The starting design was a 70-residue helical minibinder directed at the flagellar protein FlgN from Magnetococcales.

Target sequence: MAESGRNPLDEELRQLRQILEPMVQQFVQLQDLFRQEQEKLRQRDTDALDALAAQIAEKLARIRAIDQLRQRVTAQMGRRLGLKTDTVTLEAIDTAMGGNTGLQGLRNQLRESIQEADRLNRENQAVLTGVLAATESILSALQGGPVGGSSSYNRLGSRQNNPRFNLLSRQL

Starting design: MTVREAIRELLRAIRSHPEFDESLRKEIERVLRRAADSDDPPAREAIKIIRLILRAFDPSRRLRELADRI

Predicted complex (target, then binder):
Amino acid sequence: MAESGRNPLDEELRQLRQILEPMVQQFVQLQDLFRQEQEKLRQRDTDALDALAAQIAEKLARIRAIDQLRQRVTAQMGRRLGLKTDTVTLEAIDTAMGGNTGLQGLRNQLRESIQEADRLNRENQAVLTGVLAATESILSALQGGPVGGSSSYNRLGSRQNNPRFNLLSRQL
Amino acid sequence: MTVREAIRELLRAIRSHPEFDESLRKEIERVLRRAADSDDPPAREAIKIIRLILRAFDPSRRLRELADRI
Repeated sequence: MAESGRNPLDEELRQLRQILEPMVQQFVQLQDLFRQEQEKLRQRDTDALDALAAQIAEKLARIRAIDQLRQRVTAQMGRRLGLKTDTVTLEAIDTAMGGNTGLQGLRNQLRESIQEADRLNRENQAVLTGVLAATESILSALQGGPVGGSSSYNRLGSRQNNPRFNLLSRQL
Repeated sequence: MTVREAIRELLRAIRSHPEFDESLRKEIERVLRRAADSDDPPAREAIKIIRLILRAFDPSRRLRELADRI
């Protein structure tokens, strides 16, 4: 039963929990999107990767919206508690309310879910930077070396318009 | 959007990207310059890869900031 004394901190605490529990689930879903991205990287399916990137961006935007709501509630609680910081953390609220709010457990769950999402994303970053190096090699091989524009010299005009200083002056 | 327009857009985006070190920024620039001299299919593939890289580095900053804030 809700307290009859109209305690706005207890109501705000309940509201805060109702924000944080779905937030953990959003990060679990984000982790799944990063795992799917890792699979599509193995397959080199760039169209699927484009679709996943859009889904990941949308998920991050939703997480931001939820976090903005959390920030409003924690700021309101911080004012009631007399906290003098610009950024009111879950730890600060729990400490100010006597250390028995349950917020530390939810904070730990949330931090762990964020850290796992970050770990998965860093793995995908590493794969993509390796793909970038491979992409550079492929482009170089298709162009016949470090100088681009061999296609610009393959027309009939390149026999007649091959400037004496192009490839020969730089490669010699 | 044309290949040339996409390459110019990406060059602007990587110049100011806070998560790229100088080495990665320079490698992306080299790839974009080679793509500018390539036929459309390989250039488009390079553009897709670089867009994926830009997007992959964006979540890291947001995730770190959120973990610090909560």

The binder's second helix lay against target L132, E136 and L139. Its long third helix ran from target L142 past L128 and Q125 to F27 and I114, and its last residue paired backbones with target L90. All structures and binding effects described here are computed estimates, which experiments would have to confirm.

## Step 1: A35S, I49Y, L52K

Binder A35 grazed target L139, I49 packed on target V131, and L52 rested on target L49 and L128. Together, the mutations were predicted to weaken binding greatly. The variant could not be placed reliably, so its contacts were unknown. A charged lysine between leucines, or a bulky tyrosine against valine, may have disrupted the hydrophobic center.

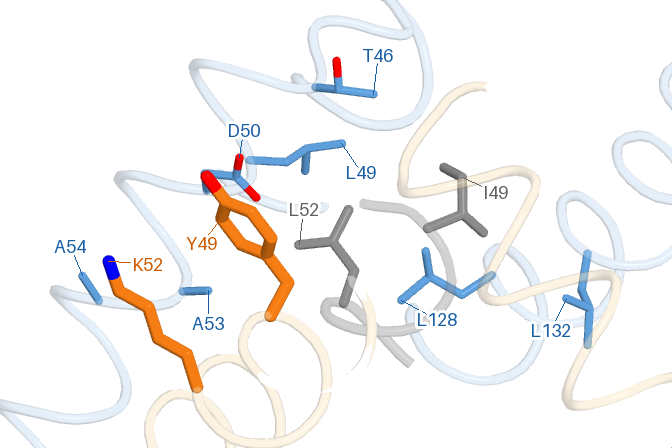
I49Y and L52K, laid onto the earlier design's pose near target L49, L128 and L132, with old side chains gray, new ones orange and target residues blue. These views use one predicted model apiece and draw its polar contacts as dashes; some don't hold up in repeat predictions, and the text doesn't count them.

## Step 2: E45Q, L52W, P59A, R62L

In the starting design, E45 brushed target T46, L52 packed on target L49 and L128, P59 met target L60, and R62 sat near the like-charged target R64. This set was predicted to strengthen binding and became the best design so far.

W52 kept both leucine contacts, added target T46 and D50, and hydrogen-bonded to D50. L62 packed on target L60 and R64, while Q45 and A59 made only light contact. Broader packing and relief of charge repulsion probably helped, and removing proline may have steadied the helix.

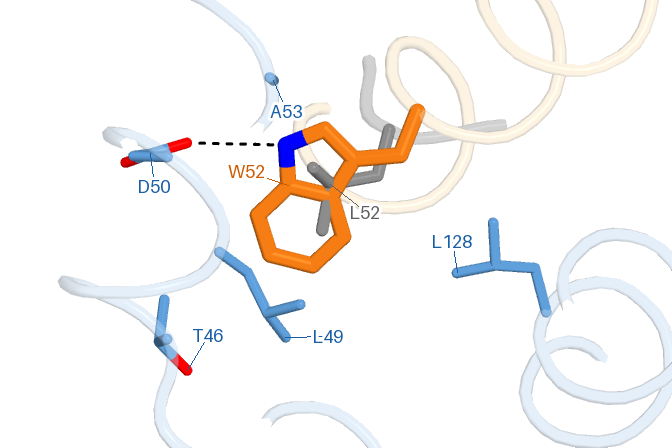
L52W with target T46, L49, D50 and L128.

## Step 3: A43K, A46I, W52F

Both binder alanines lay lightly against target L139, A46 also approached T135, and W52 held the hydrogen bond to target D50. Predicted binding was essentially unchanged, and the step 2 design was kept.

K43 found no stable partner, I46 packed on target T135, L139 and L167, and F52 contacted target L49, A53 and L128. Either the tryptophan's hydrogen bond was dispensable or the added packing offset its loss.

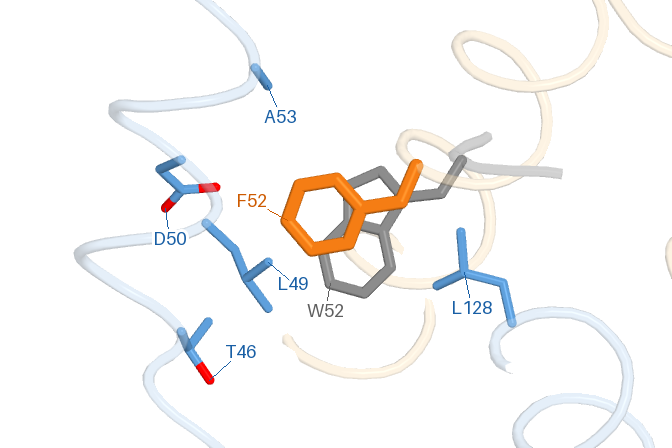
W52F with target L49, D50, A53 and L128.

## Step 4: R55Y, L62V, R69K

Binder R55 engaged target E37, I56 and N121, L62 covered target L60 and R64, and R69 formed a salt bridge with target D67. The mutations had no clear predicted effect on binding and were not retained.

Y55 packed on target A53, V62 kept only R64, and K69 lost the bridge. These charge pairs apparently contributed little, as is common near solvent.

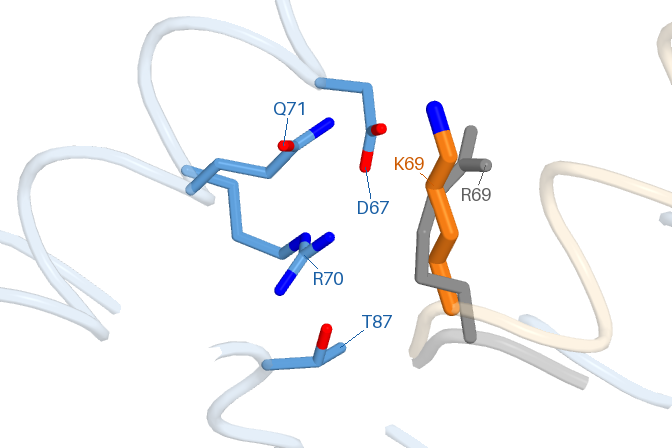
R69K with target D67, R70 and Q71.

## Step 5: A46Y, R55V, A56S, L62Y

Binder A46 skimmed target T135 and L139, and the A56 backbone hydrogen-bonded to target N121 and Q125. R55 and L62 sat as before step 4. Binding was predicted to weaken sharply, so the step 2 design stood.

Y46 reached target L132 and E136 as well, S56 added hydrogen bonds, Y62 met target I63 and R64, and V55 made little contact. However, binder E27 and R30 lost contacts with the target. The tyrosine at 46 may have crowded the second helix, outweighing the new interactions.

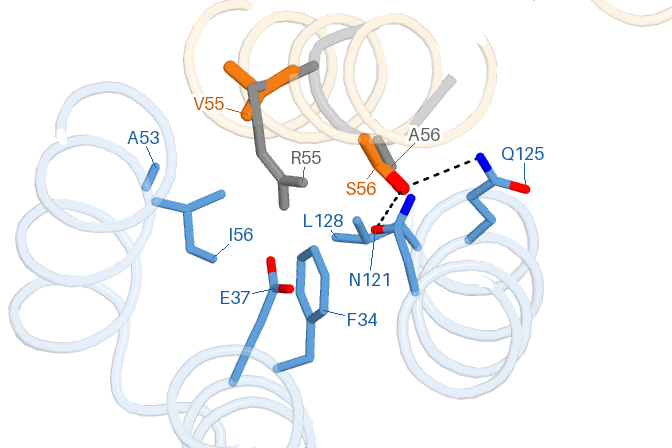
A56S and R55V with target E37, A53, N121 and Q125.

## Step 6: I28L, K48R, A67Y

Binder I28 packed on target L132, K48 paired with target D50, and A67 offered only a backbone hydrogen bond to target R111. The combination was predicted to strengthen binding, making it the best design so far.

L28 stayed on L132, and R48 bridged both target D47 and D50. Y67 packed on target R111, I114 and Q115 and hydrogen-bonded to R111 and Q115. Tyrosine suits such a mixed surface, offering a ring for packing and a hydroxyl for polar partners, although its share of the gain was not isolated.

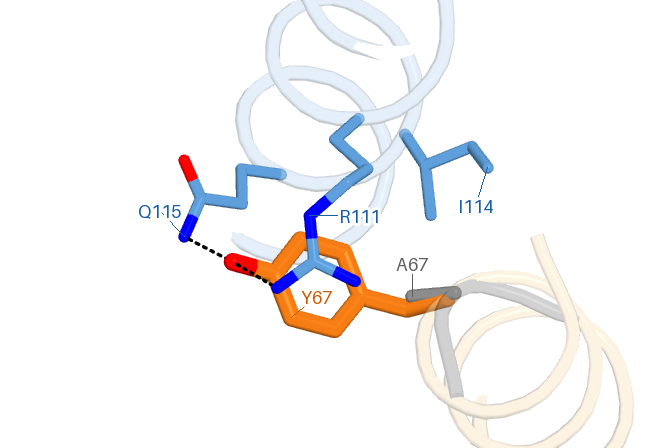
A67Y with target R111, I114 and Q115.

## Step 7: R34L, F57A, L63A, I70L

Binder R34 lay along target L139, S140 and Q143, and F57 on target Q125. L63 contacted target F27, I114, A117 and D118, and I70 packed on target R70, R107 and L110. Predicted binding held roughly level, and the step 6 design remained.

L34 still packed on L139, A57 scarcely reached Q125, A63 kept only D118, and L70 preserved the backbone bond to target L90. The contacts did not explain why so much lost packing was tolerated.

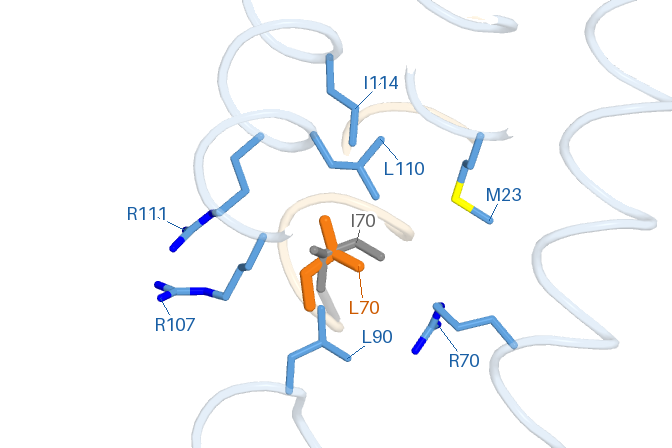
I70L with target R70, L90, R107 and L110.

## Step 8: I50S, A56V, R69K

Binder I50 was marginally in contact with target L132, A56 bonded to target N121 and Q125, and R69 paired with target D67. These mutations were predicted to weaken binding and were dropped.

S50 left the interface, V56 lost the backbone bond to Q125, and K69 kept the bridge. As R69K had been tolerated in step 4, the likelier causes were a polar serine beside the hydrophobic center or a branched valine at a close approach.

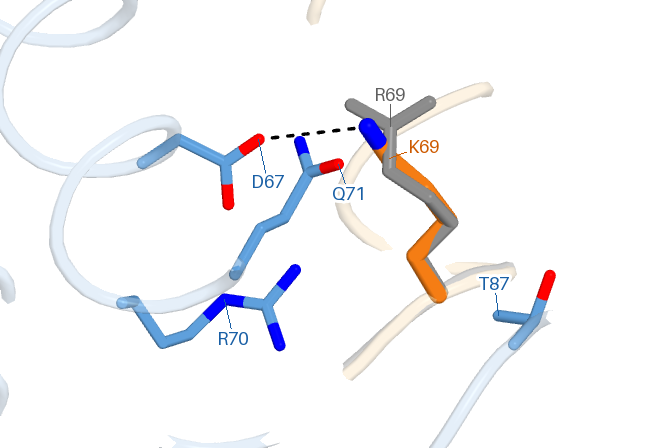
R69K with target D67, R70 and T87.

## Step 9: L28F, R34Q, R55E, F57R

Binder L28 packed on target L132, R34 on L139, S140 and Q143, and F57 on Q125, while R55 grazed target A53 and A57. Weaker binding was predicted, and the variant was set aside.

Neither F28 nor Q34 held a steady contact, and E55 and R57 made only faint ones. Binder E27 and R30 also lost contacts, suggesting that the second helix had shifted.

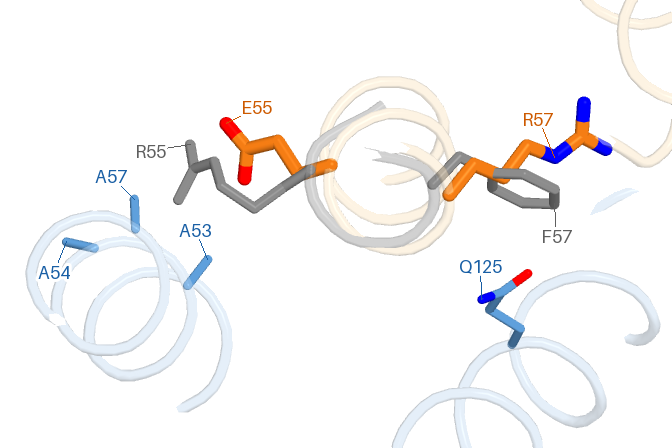
R55E and F57R with target A53, A57 and Q125.

## Step 10: V31S, I49M, R55K

Binder V31 rested on target L132 and E136, I49 on V131, L132 and T135, and R55 lightly on A53 and A57. The prediction was a large weakening of binding, leaving the step 6 design in place.

M49 kept the same partners and K55 packed on both alanines, but S31 only skimmed the target. Replacing nonpolar cover on target L132 with a small polar group was the most plausible cause, though methionine's flexibility may have contributed.

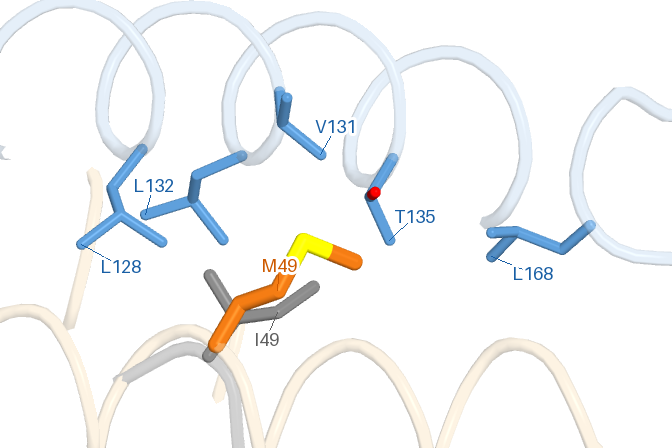
I49M with target V131, L132 and T135.

## Step 11: L24Q, L28Y, Q45W, Y67Q

Binder L24 packed on target T129 and L28 on L132, Q45 brushed target T46, and Y67 spanned target R111, I114 and Q115. The set was predicted to weaken binding and was not adopted.

Y28 remained on L132, and W45 gained target V131 and T135. Q24 lost contact, however, and Q67 kept only I114 and the backbone bond to R111. Those losses probably outweighed the tryptophan's packing.

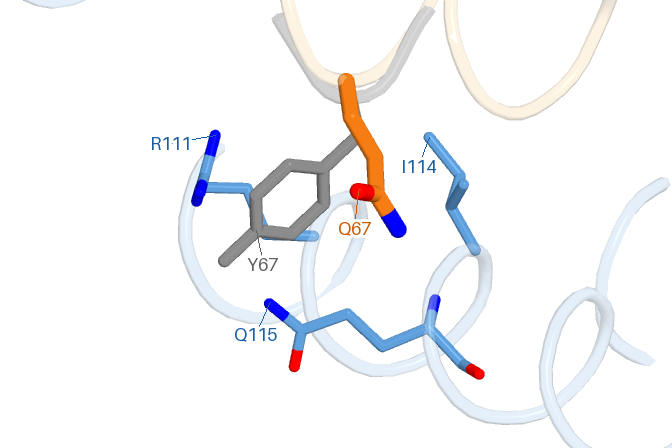
Y67Q with target R111, I114 and Q115.

## Step 12: F57L, L62I, Y67F

Binder F57 lay on target Q125, L62 packed on target L60 and R64, and the Y67 side chain hydrogen-bonded to target R111 and Q115. Predicted binding weakened, so the best design so far was unchanged.

L57 hardly reached Q125, and I62 kept its partners. F67 preserved the packing but lacked the side-chain hydrogen bonds. Because variants with A57 or V62 had been tolerated, the missing hydroxyl was the leading explanation.

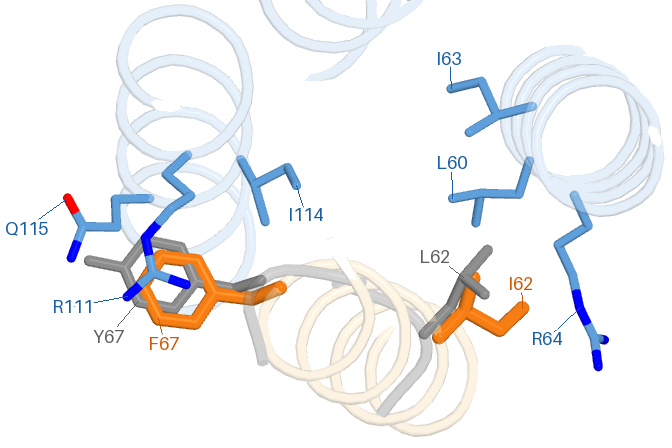
Y67F and L62I with target L60, R64, R111 and Q115.

## Step 13: L24E, R30Q, A59T

Binder L24 contacted target T129, R30 formed a salt bridge with target E136, and A59 packed on target L60. This variant was predicted to bind more weakly and was discarded.

T59 added target F34 and N121, but E24 moved to target L168 and Q30 disengaged. Binder E27 and L28 both came off target L132, again suggesting a loosened second helix.

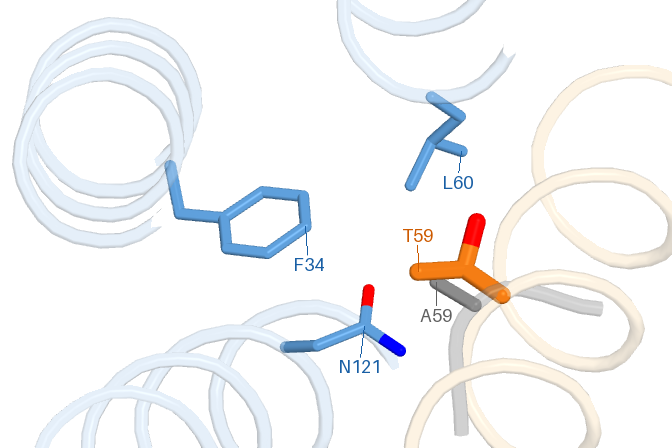
A59T with target F34, L60 and N121.

## Step 14: L28I, R55H, A56E, R69K

Binder L28 packed on target L132, R55 grazed A53 and A57, A56 bonded to N121 and Q125, and R69 paired with D67. The mutations were predicted to weaken binding and were not carried forward.

I28, H55 and K69 made only light contacts. E56 packed on target L128 and added a bond to N121, but sat near the acidic target E37, and binder S60 lost its bonds to N121 and Q125. Repulsion and crowding at position 56 were plausible causes.

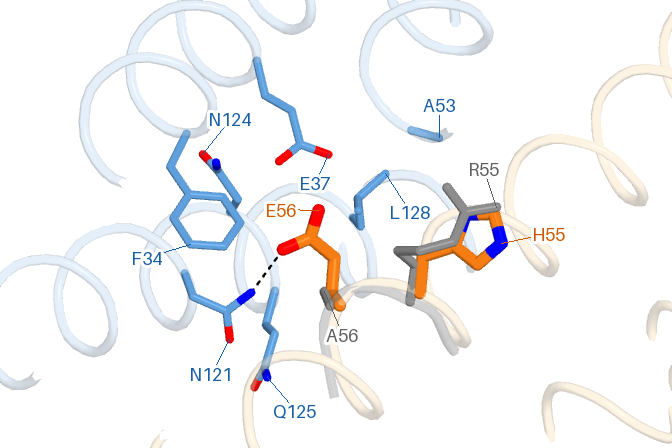
A56E and R55H with target E37, A53, N121 and L128.

## Step 15: A43M, A46I, R55S, R69K

Binder A43 and A46 lay at the fringe of target L139, R55 near target A53, and R69 against target D67. No appreciable change in binding was predicted, and the step 6 design was kept.

M43 made no lasting contact, S55 touched the target only lightly, and K69 retained the bridge. I46 packed on target T135 and L139, again without evident benefit, suggesting that these positions tolerated modest changes.

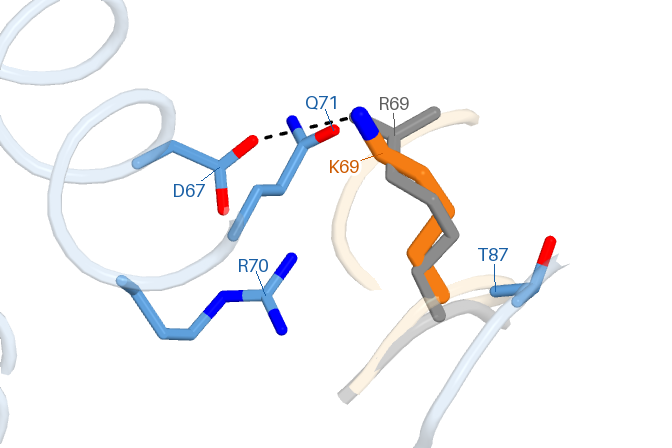
R69K with target D67, R70 and T87.

## The resulting design and the target's preferences

The best design overall came from step 6 and carried I28L, E45Q, K48R, L52W, P59A, R62L and A67Y. It had a confidently modelled interface and was predicted to bind more strongly than the starting design.

Final design: MTVREAIRELLRAIRSHPEFDESLRKELERVLRRAADSDDPPARQAIRIIRWILRAFDASRLLRELYDRI

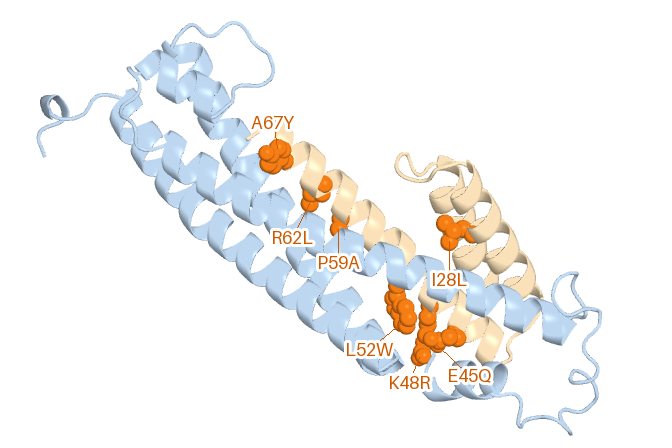
The final complex, with the target pale blue, the binder pale orange and side chains that differ from the start as orange spheres.

Since mutations were always made in groups, preferences at single positions remain inferences. The predictions favored nonpolar cover of target L128, V131 and L132 by binder L28, V31, I49 and I53, with L24 on the neighboring target T129 and an aromatic residue at binder 52 against target L49. Around this center, they favored arginine at binder 48 for target D47 and D50, a nonpolar residue at 62 beside target L60 and R64, and tyrosine at 67 for target R111, I114 and Q115. Alanine at binder 56, with S60 nearby, suited target N121 and Q125, whereas binder 43, 55 and 69 appeared permissive.

The predictions argued against polar residues at binder 24, 31 and 50, lysine at 52, tyrosine at 46 or 49, anything larger than alanine at 56, and loss of the hydroxyl at 67. Extra contacts elsewhere were not favored when they came at the cost of the second helix's packing around target L132.